# Nanobody design review: a TolC family protein from Cyanophyceae

Target, a TolC family protein from Cyanophyceae: MPLLLDRAAIAIADLQVKLAQMQRDRAQLNDTIREKIYLAIFDLDDAKREFQISQEVAKRSSQRMQLIEVEYRLGQGTTNSFLSETSSLDKEKATTYRAWTQLRSRLEKVKLLVLGIDGL

Starting nanobody (VHH), numbered sequentially along the chain: QVQLQESGGGLVQAGGSLRLSCAASGTDSRSYADGWYRQAPGKQREWVAGITSSGSTYYADFVKGRFTISRDNAKNTVFLQMNSLKPEDTAVYYCNRRGRGSSGTPAPWGKGTQVTVSS

Predicted structure:
Amino acid sequence: MPLLLDRAAIAIADLQVKLAQMQRDRAQLNDTIREKIYLAIFDLDDAKREFQISQEVAKRSSQRMQLIEVEYRLGQGTTNSFLSETSSLDKEKATTYRAWTQLRSRLEKVKLLVLGIDGL
Amino acid sequence: QVQLQESGGGLVQAGGSLRLSCAASGTDSRSYADGWYRQAPGKQREWVAGITSSGSTYYADFVKGRFTISRDNAKNTVFLQMNSLKPEDTAVYYCNRRGRGSSGTPAPWGKGTQVTVSS
């Protein structure tokens, strides 16, 4: 009977070691997700800056376009200058829309990663 | 090309403190995320702490308030203040930097700095 108790004690100790390993593996996975969240927040902040910059550029171009339009109506500008500014403004608006799309994508990634942490 | 050099490691008794430094050179990136990682023998490299370009800080759960990441932008240097060190903190510590133009590819790993915590 003492030998059977020794075998049971060894088996219990082995199970305790395995449980501790499983708990460490789970904790490591959670920290990997936390690393992904930190980097996703950095990407989100970058996308916010890009969107803000593109909005400011488009705003300045819209103001410049208003002045060029007035000059053109008064016969003081050229058709080439007017068309060039229209093309630039359209390009800058397209850039703003792409930056907005990136911002939405980065926000969604952060939301999905945070939900993964909450589920753990 | 960004090059990173870790320093400040050493041998310390449990409960002690160390301050690690990561000097960056060769970079012209103005927007970056910096992080500290560690690797013990026979284990995978694991993330310890991160700091974003805005200065927000993030920590792995095992840190439990014992470590503090910081950055000195004038010296282009990232620090890790490690307090209440435990034997399980024994590892080679690495820093890493990720910039806007990196497409998710971090800088090459440096040699790291050895931290040894005796019981």

All structures and binding outcomes here are predictions from modeled complexes, not measurements.

## Round 1: S53M/Y58V

In the binder's CDR2, S53 grazes target F42, and Y58 rests against target Y38 and I41. With S53M/Y58V, predicted affinity falls, so the starting sequence remains the working design. The variant cannot be placed reliably, leaving no contacts to explain the loss.

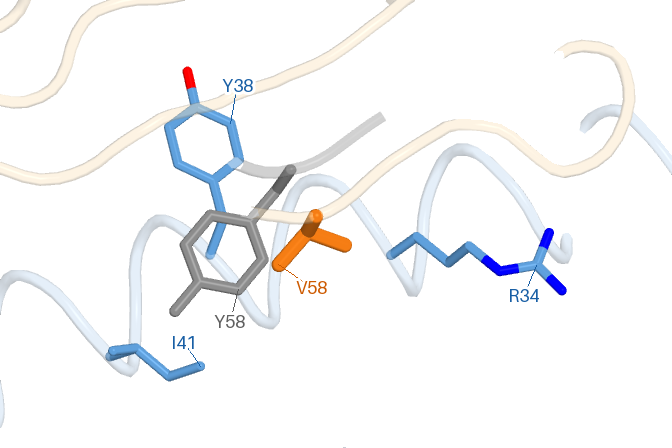
Y58V beside target R34, Y38 and I41, with the old side chain gray, the new one orange and target residues blue. In every panel, a dashed line is a polar contact in that particular model; the text counts only contacts that most of the models share.

## Round 2: S31G/A33Q

In CDR1, S31 brushes target F42 and D46, while A33 sits against target Y38 and F42. Compared with the working design, S31G/A33Q is predicted to bind worse and is dropped. No dependable pose emerges. Glutamine may crowd the target's rings, or glycine may loosen the loop.

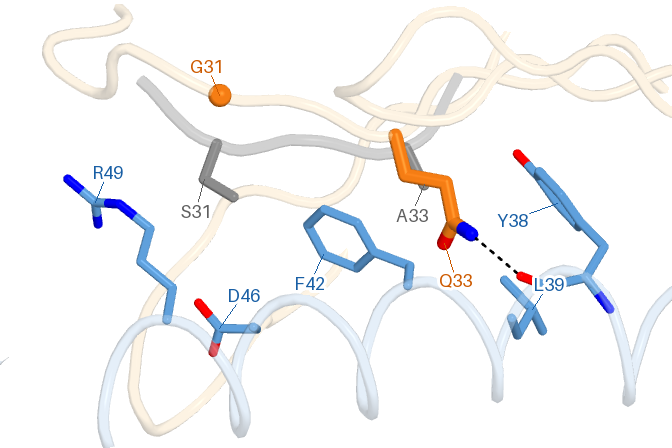
S31G/A33Q with target Y38, L39, F42, D46 and R49.

## Round 3: S53H/Y58N

CDR2's S53 lies at the edge of target F42, and Y58 covers target Y38 and I41. When S53H/Y58N is introduced, the modeled complex is about as tight, and the pair is not kept. H53 skims target F42 and R49, and N58 retains only target Y38. That tyrosine gains a hydrogen bond from the binder's I51 backbone but loses contact with binder W47, so gains and losses may cancel.

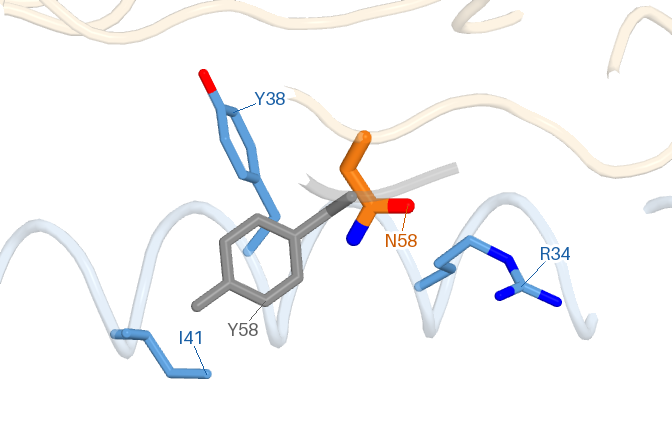
Y58N with target R34, Y38 and I41.

## Round 4: D34R/I51L

The backbone of CDR1's D34 hydrogen-bonds to target Y38, which CDR2's I51 just reaches. The predicted consequence of D34R/I51L for complex formation is a large loss, and it is discarded. The variant has no reliable pose. A long, positive arginine may fit poorly here, though leucine could share the blame.

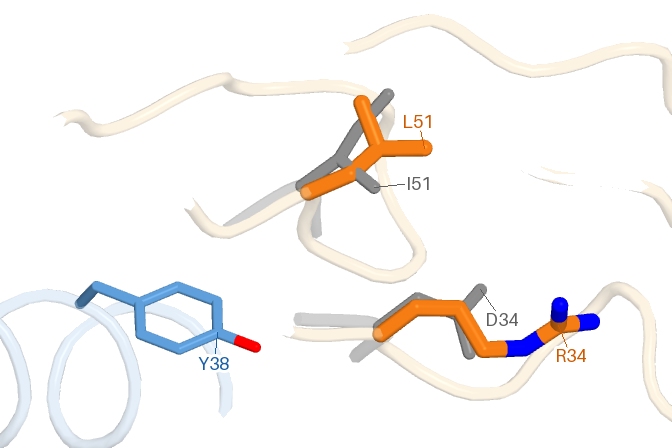
D34R/I51L laid onto the earlier pose, with target Y38.

## Round 5: G50P/I51K

G50 and I51 in CDR2 both lightly touch target Y38. Per the model, G50P/I51K probably impairs recognition severely, and the working design stands. No bound arrangement is convincing. Proline may distort the strand or fill space that glycine leaves open, while lysine puts charge at a hydrophobic position.

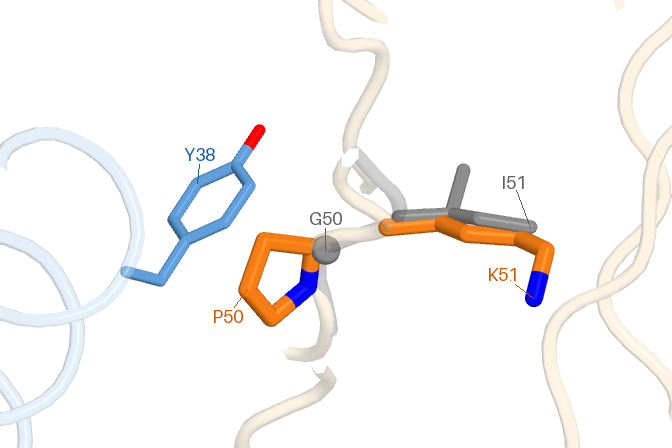
G50P/I51K laid onto the earlier pose, with target Y38.

## Round 6: T52I/S53Q

CDR2's T52 lies against target Y38 and F42, and S53 grazes the latter. With T52I/S53Q, predicted affinity rises, and this becomes the working design. I52 meets the same two rings, while Q53 makes no lasting contact. Replacing threonine's hydroxyl with hydrocarbon plausibly suits this aromatic surface, although neither substitution is tested alone.

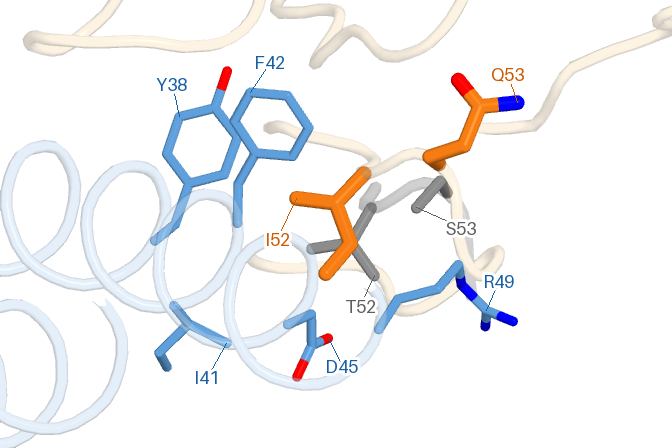
T52I/S53Q with target Y38, I41, F42, D45 and R49.

## Round 7: R98S/R100F

In CDR3, R98 leans on target L39, and R100 forms salt bridges with target D46 and E50. Set against the working design, R98S/R100F is predicted to bind far worse and is rejected. It yields no trustworthy pose. Removing both arginines probably costs attraction to this acidic stretch, and serine offers little packing surface.

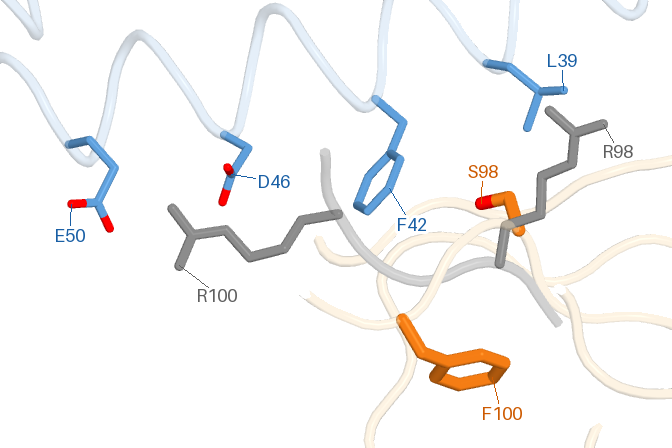
R98S/R100F laid onto the earlier pose, with target L39, F42, D46 and E50.

## Round 8: D34S/S103G

CDR1's D34 bonds through its backbone to target Y38, and CDR3's S103 has no consistent partner. When D34S/S103G is introduced, predicted binding is essentially no different, and the pair is not adopted. S34 keeps the hydrogen bond and G103 stays unengaged, while binder D61 loses its packing against target R34. The tolerance likely arises because a backbone bond does not need aspartate's side chain.

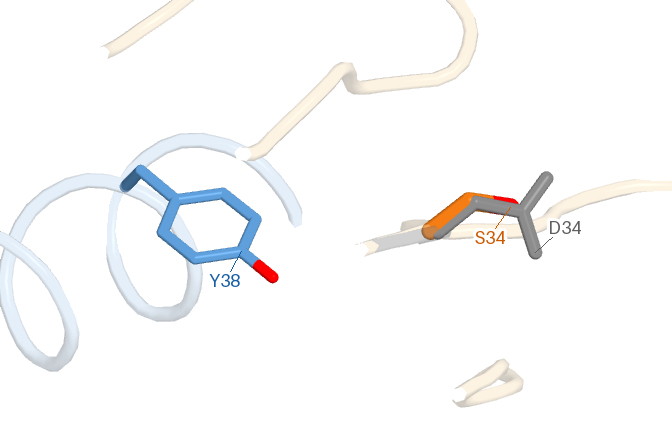
D34S with target Y38.

## Round 9: A33L/Q53N

CDR1's A33 now rests on target F42, while CDR2's Q53 has no stable contact. For complex formation, A33L/Q53N means a predicted loss, and it is set aside. L33 reaches target Y38, L39 and F42, and N53 brushes target F42 and R49, but binder S31 loses its packing against target F42. Leucine's bulk may disturb the neighboring fit despite touching more of the helix.

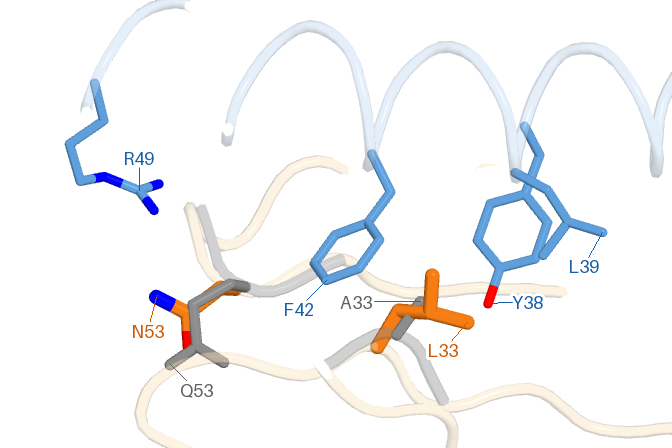
A33L/Q53N with target Y38, L39, F42 and R49.

## Round 10: S31N/Y32F

In CDR1, S31 sits against target F42, which Y32 only skims. Per the model, S31N/Y32F probably leaves recognition about the same, and the working design is unchanged. N31 keeps that contact, lies against target R49 and hydrogen-bonds to target D46 and R49; F32 remains marginal. The new bonds may merely replace bonds to water.

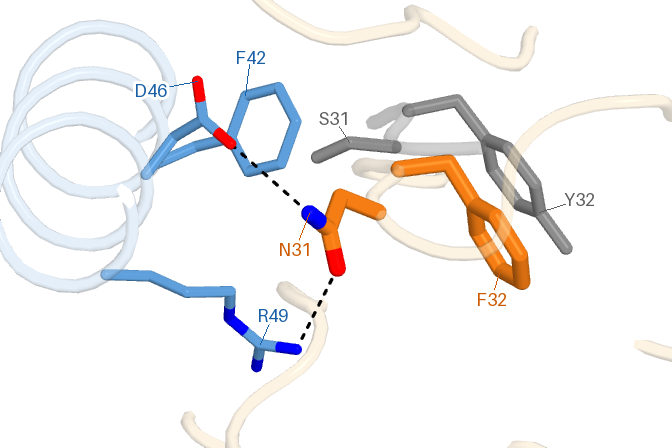
S31N/Y32F with target F42, D46 and R49.

## Round 11: G50N/Y59F

CDR2's G50 grazes target Y38, and Y59 just reaches target R34. With G50N/Y59F, predicted affinity falls sharply, and the pair is dropped. The binder's placement is uncertain. Since Y59F removes only a hydroxyl, crowding at position 50 seems the likelier cause.

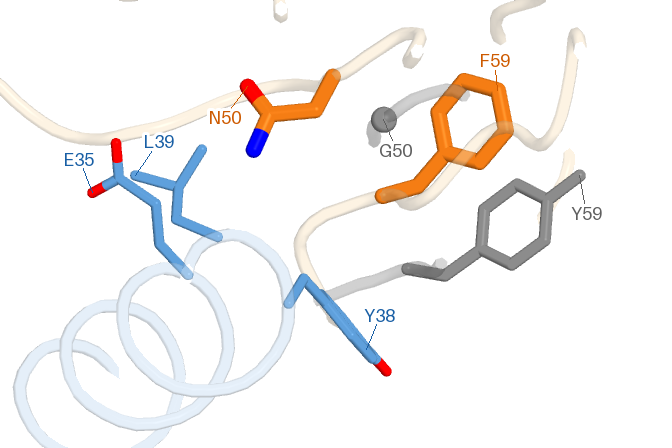
G50N/Y59F with target E35, Y38 and L39.

## Round 12: G50K/G101Q

G50 in CDR2 lightly contacts target Y38, as G101 in CDR3 does target D43 and R106. Next to the working design, G50K/G101Q is predicted to bind far worse and is discarded. No credible pose results. Proline, asparagine and lysine at position 50 all accompany large losses, suggesting there is room only for glycine, though each comes with a second substitution.

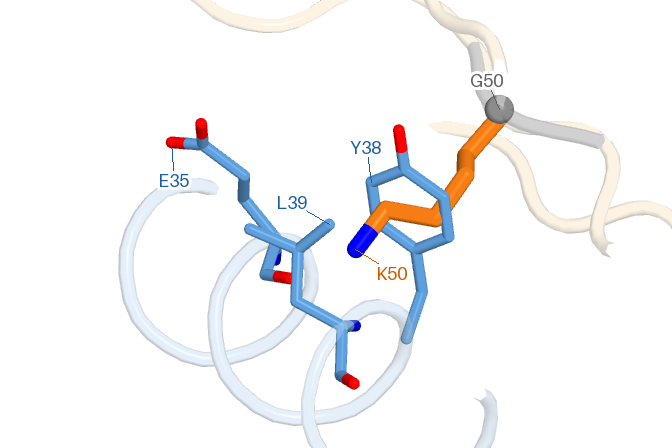
G50K laid onto the earlier pose, with target E35, Y38 and L39.

## Round 13: I51V/I52G

In CDR2, I51 brushes target Y38, and I52 presses against target Y38 and F42. When I51V/I52G is introduced, the modeled complex is weaker, so both isoleucines stay. V51 keeps its light touch, but G52 makes no lasting contact. Binder S31 and Y58 lose packing against target F42 and I41 respectively, while binder R98 picks up target F42. The missing hydrophobic side chain at 52 is the probable cause.

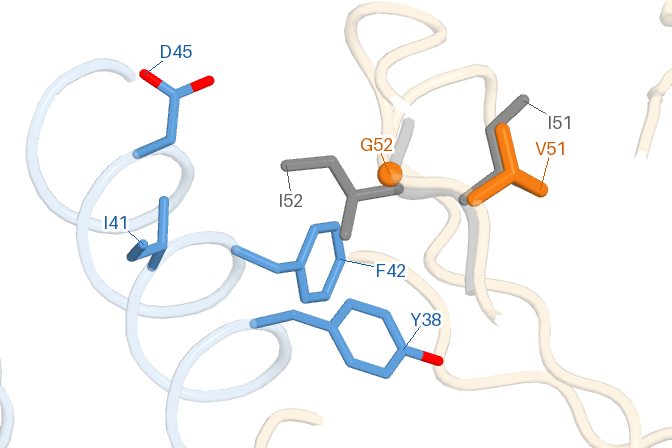
I51V/I52G with target Y38, I41, F42 and D45.

## Round 14: S54T/R98Y

CDR2's S54 skims target D45, and CDR3's R98 lies along target L39. The predicted effect of S54T/R98Y on complex formation is negligible, and it is not carried forward. T54 grazes target R49, while Y98 contacts target L39, F42 and D43, hydrogen-bonding to the last. A large side chain with a polar tip may suffice at 98, even without charge.

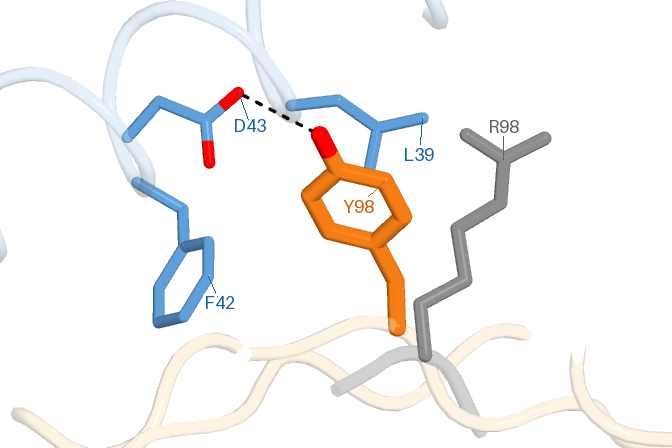
R98Y with target L39, F42 and D43.

## Round 15: A33W/Q53S

A33 in CDR1 meets target F42, and Q53 in CDR2 has no regular partner. Per the model, A33W/Q53S probably impairs recognition, and it is not kept. W33 spans target Y38, L39 and F42, and the binder moves. Its Y32 and Y58 gain contact with target F42 as S31 loses it, and target Y38 loses both the binder's D34 backbone bond and I52 packing. The large indole may lever these residues out of place.

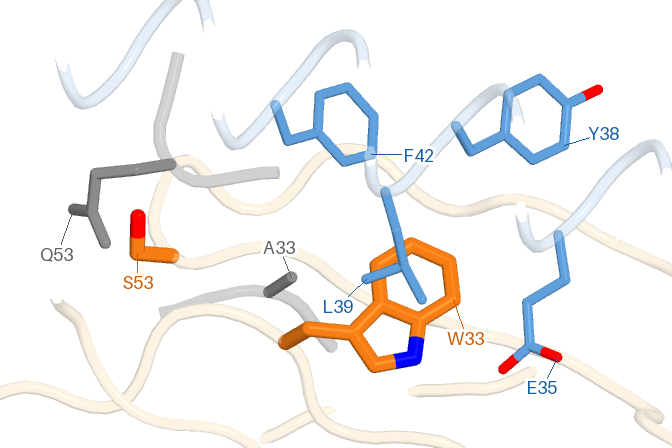
A33W/Q53S with target E35, Y38, L39 and F42.

## Round 16: A33P/S103A

CDR1's A33 rests on target F42, while CDR3's S103 is unengaged. With A33P/S103A, predicted affinity rises, and the pair joins the working design. Neither new residue holds a steady contact, but the binder resettles, bringing its D34 against target F42 and its I52 against target I41. Binder S31 leaves target F42, binder R100 loses its salt bridge to target D46, and binder R30 nears the like-charged target R49. These mixed changes do not clearly explain the gain; compact proline may stiffen CDR1 in a useful shape.

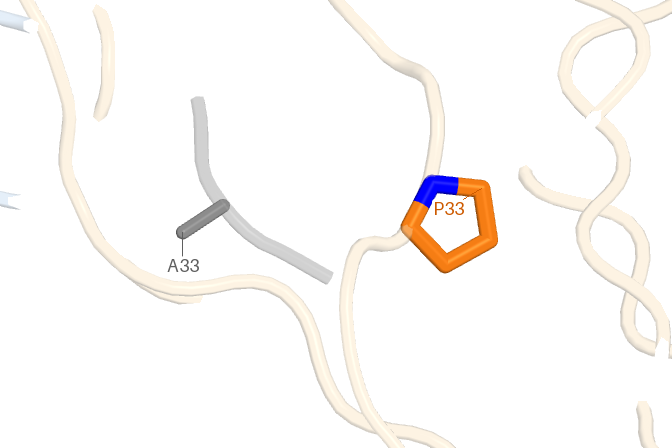
A33P with the old binder laid onto the new pose and no target residue near enough to draw.

## The design with A33P/T52I/S53Q/S103A

The best design combines rounds 6 and 16. It is predicted to bind far better than the start, with moderate confidence in its modeled interface.

Final sequence: QVQLQESGGGLVQAGGSLRLSCAASGTDSRSYPDGWYRQAPGKQREWVAGIIQSGSTYYADFVKGRFTISRDNAKNTVFLQMNSLKPEDTAVYYCNRRGRGSAGTPAPWGKGTQVTVSS

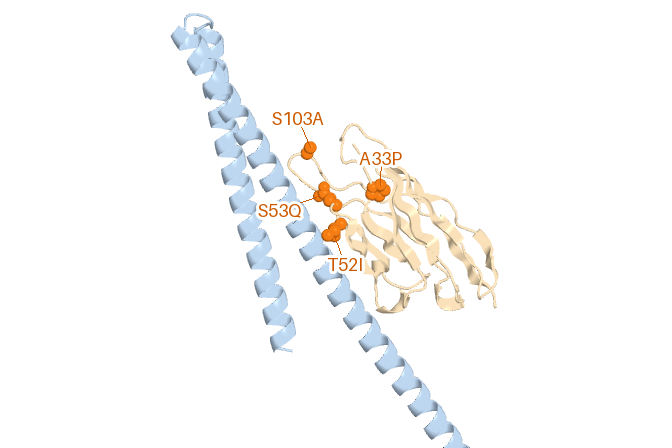
The whole final complex, with the target pale blue, the binder pale orange and side chains that differ from the start as orange spheres.

## What this target wants from a binder

The predictions favor hydrophobic cover for the helical patch of target Y38, I41 and F42. Binder I52 reaches all three in the final model, supported by W47 and Y58, although asparagine at 58 is tolerated alongside S53H. Binder Y37, W47 and residues 59 to 62 hold the adjoining target D31, R34 and E35; the framework positions among them are untested.

Polar and positive groups appear to suit the acidic side of the patch. Binder Q53, S54 and G101 hydrogen-bond to target D45 or D46, and binder R98 and R30 form salt bridges with target D43 and E50 respectively. Position 98 accepts arginine or tyrosine. Replacing R98 and R100 together is strongly disfavored, though R100 ends up against target F42 with no salt bridge.

The predictions also favor compact binder residues near the target's rings: glycine at 50, proline or alanine at 33, and aspartate or serine at 34. They argue against bulk at these positions and against stripping the side chain from 52, and added contacts alone do not ensure better predicted binding. Because every round pairs two substitutions, each single-position preference remains an inference.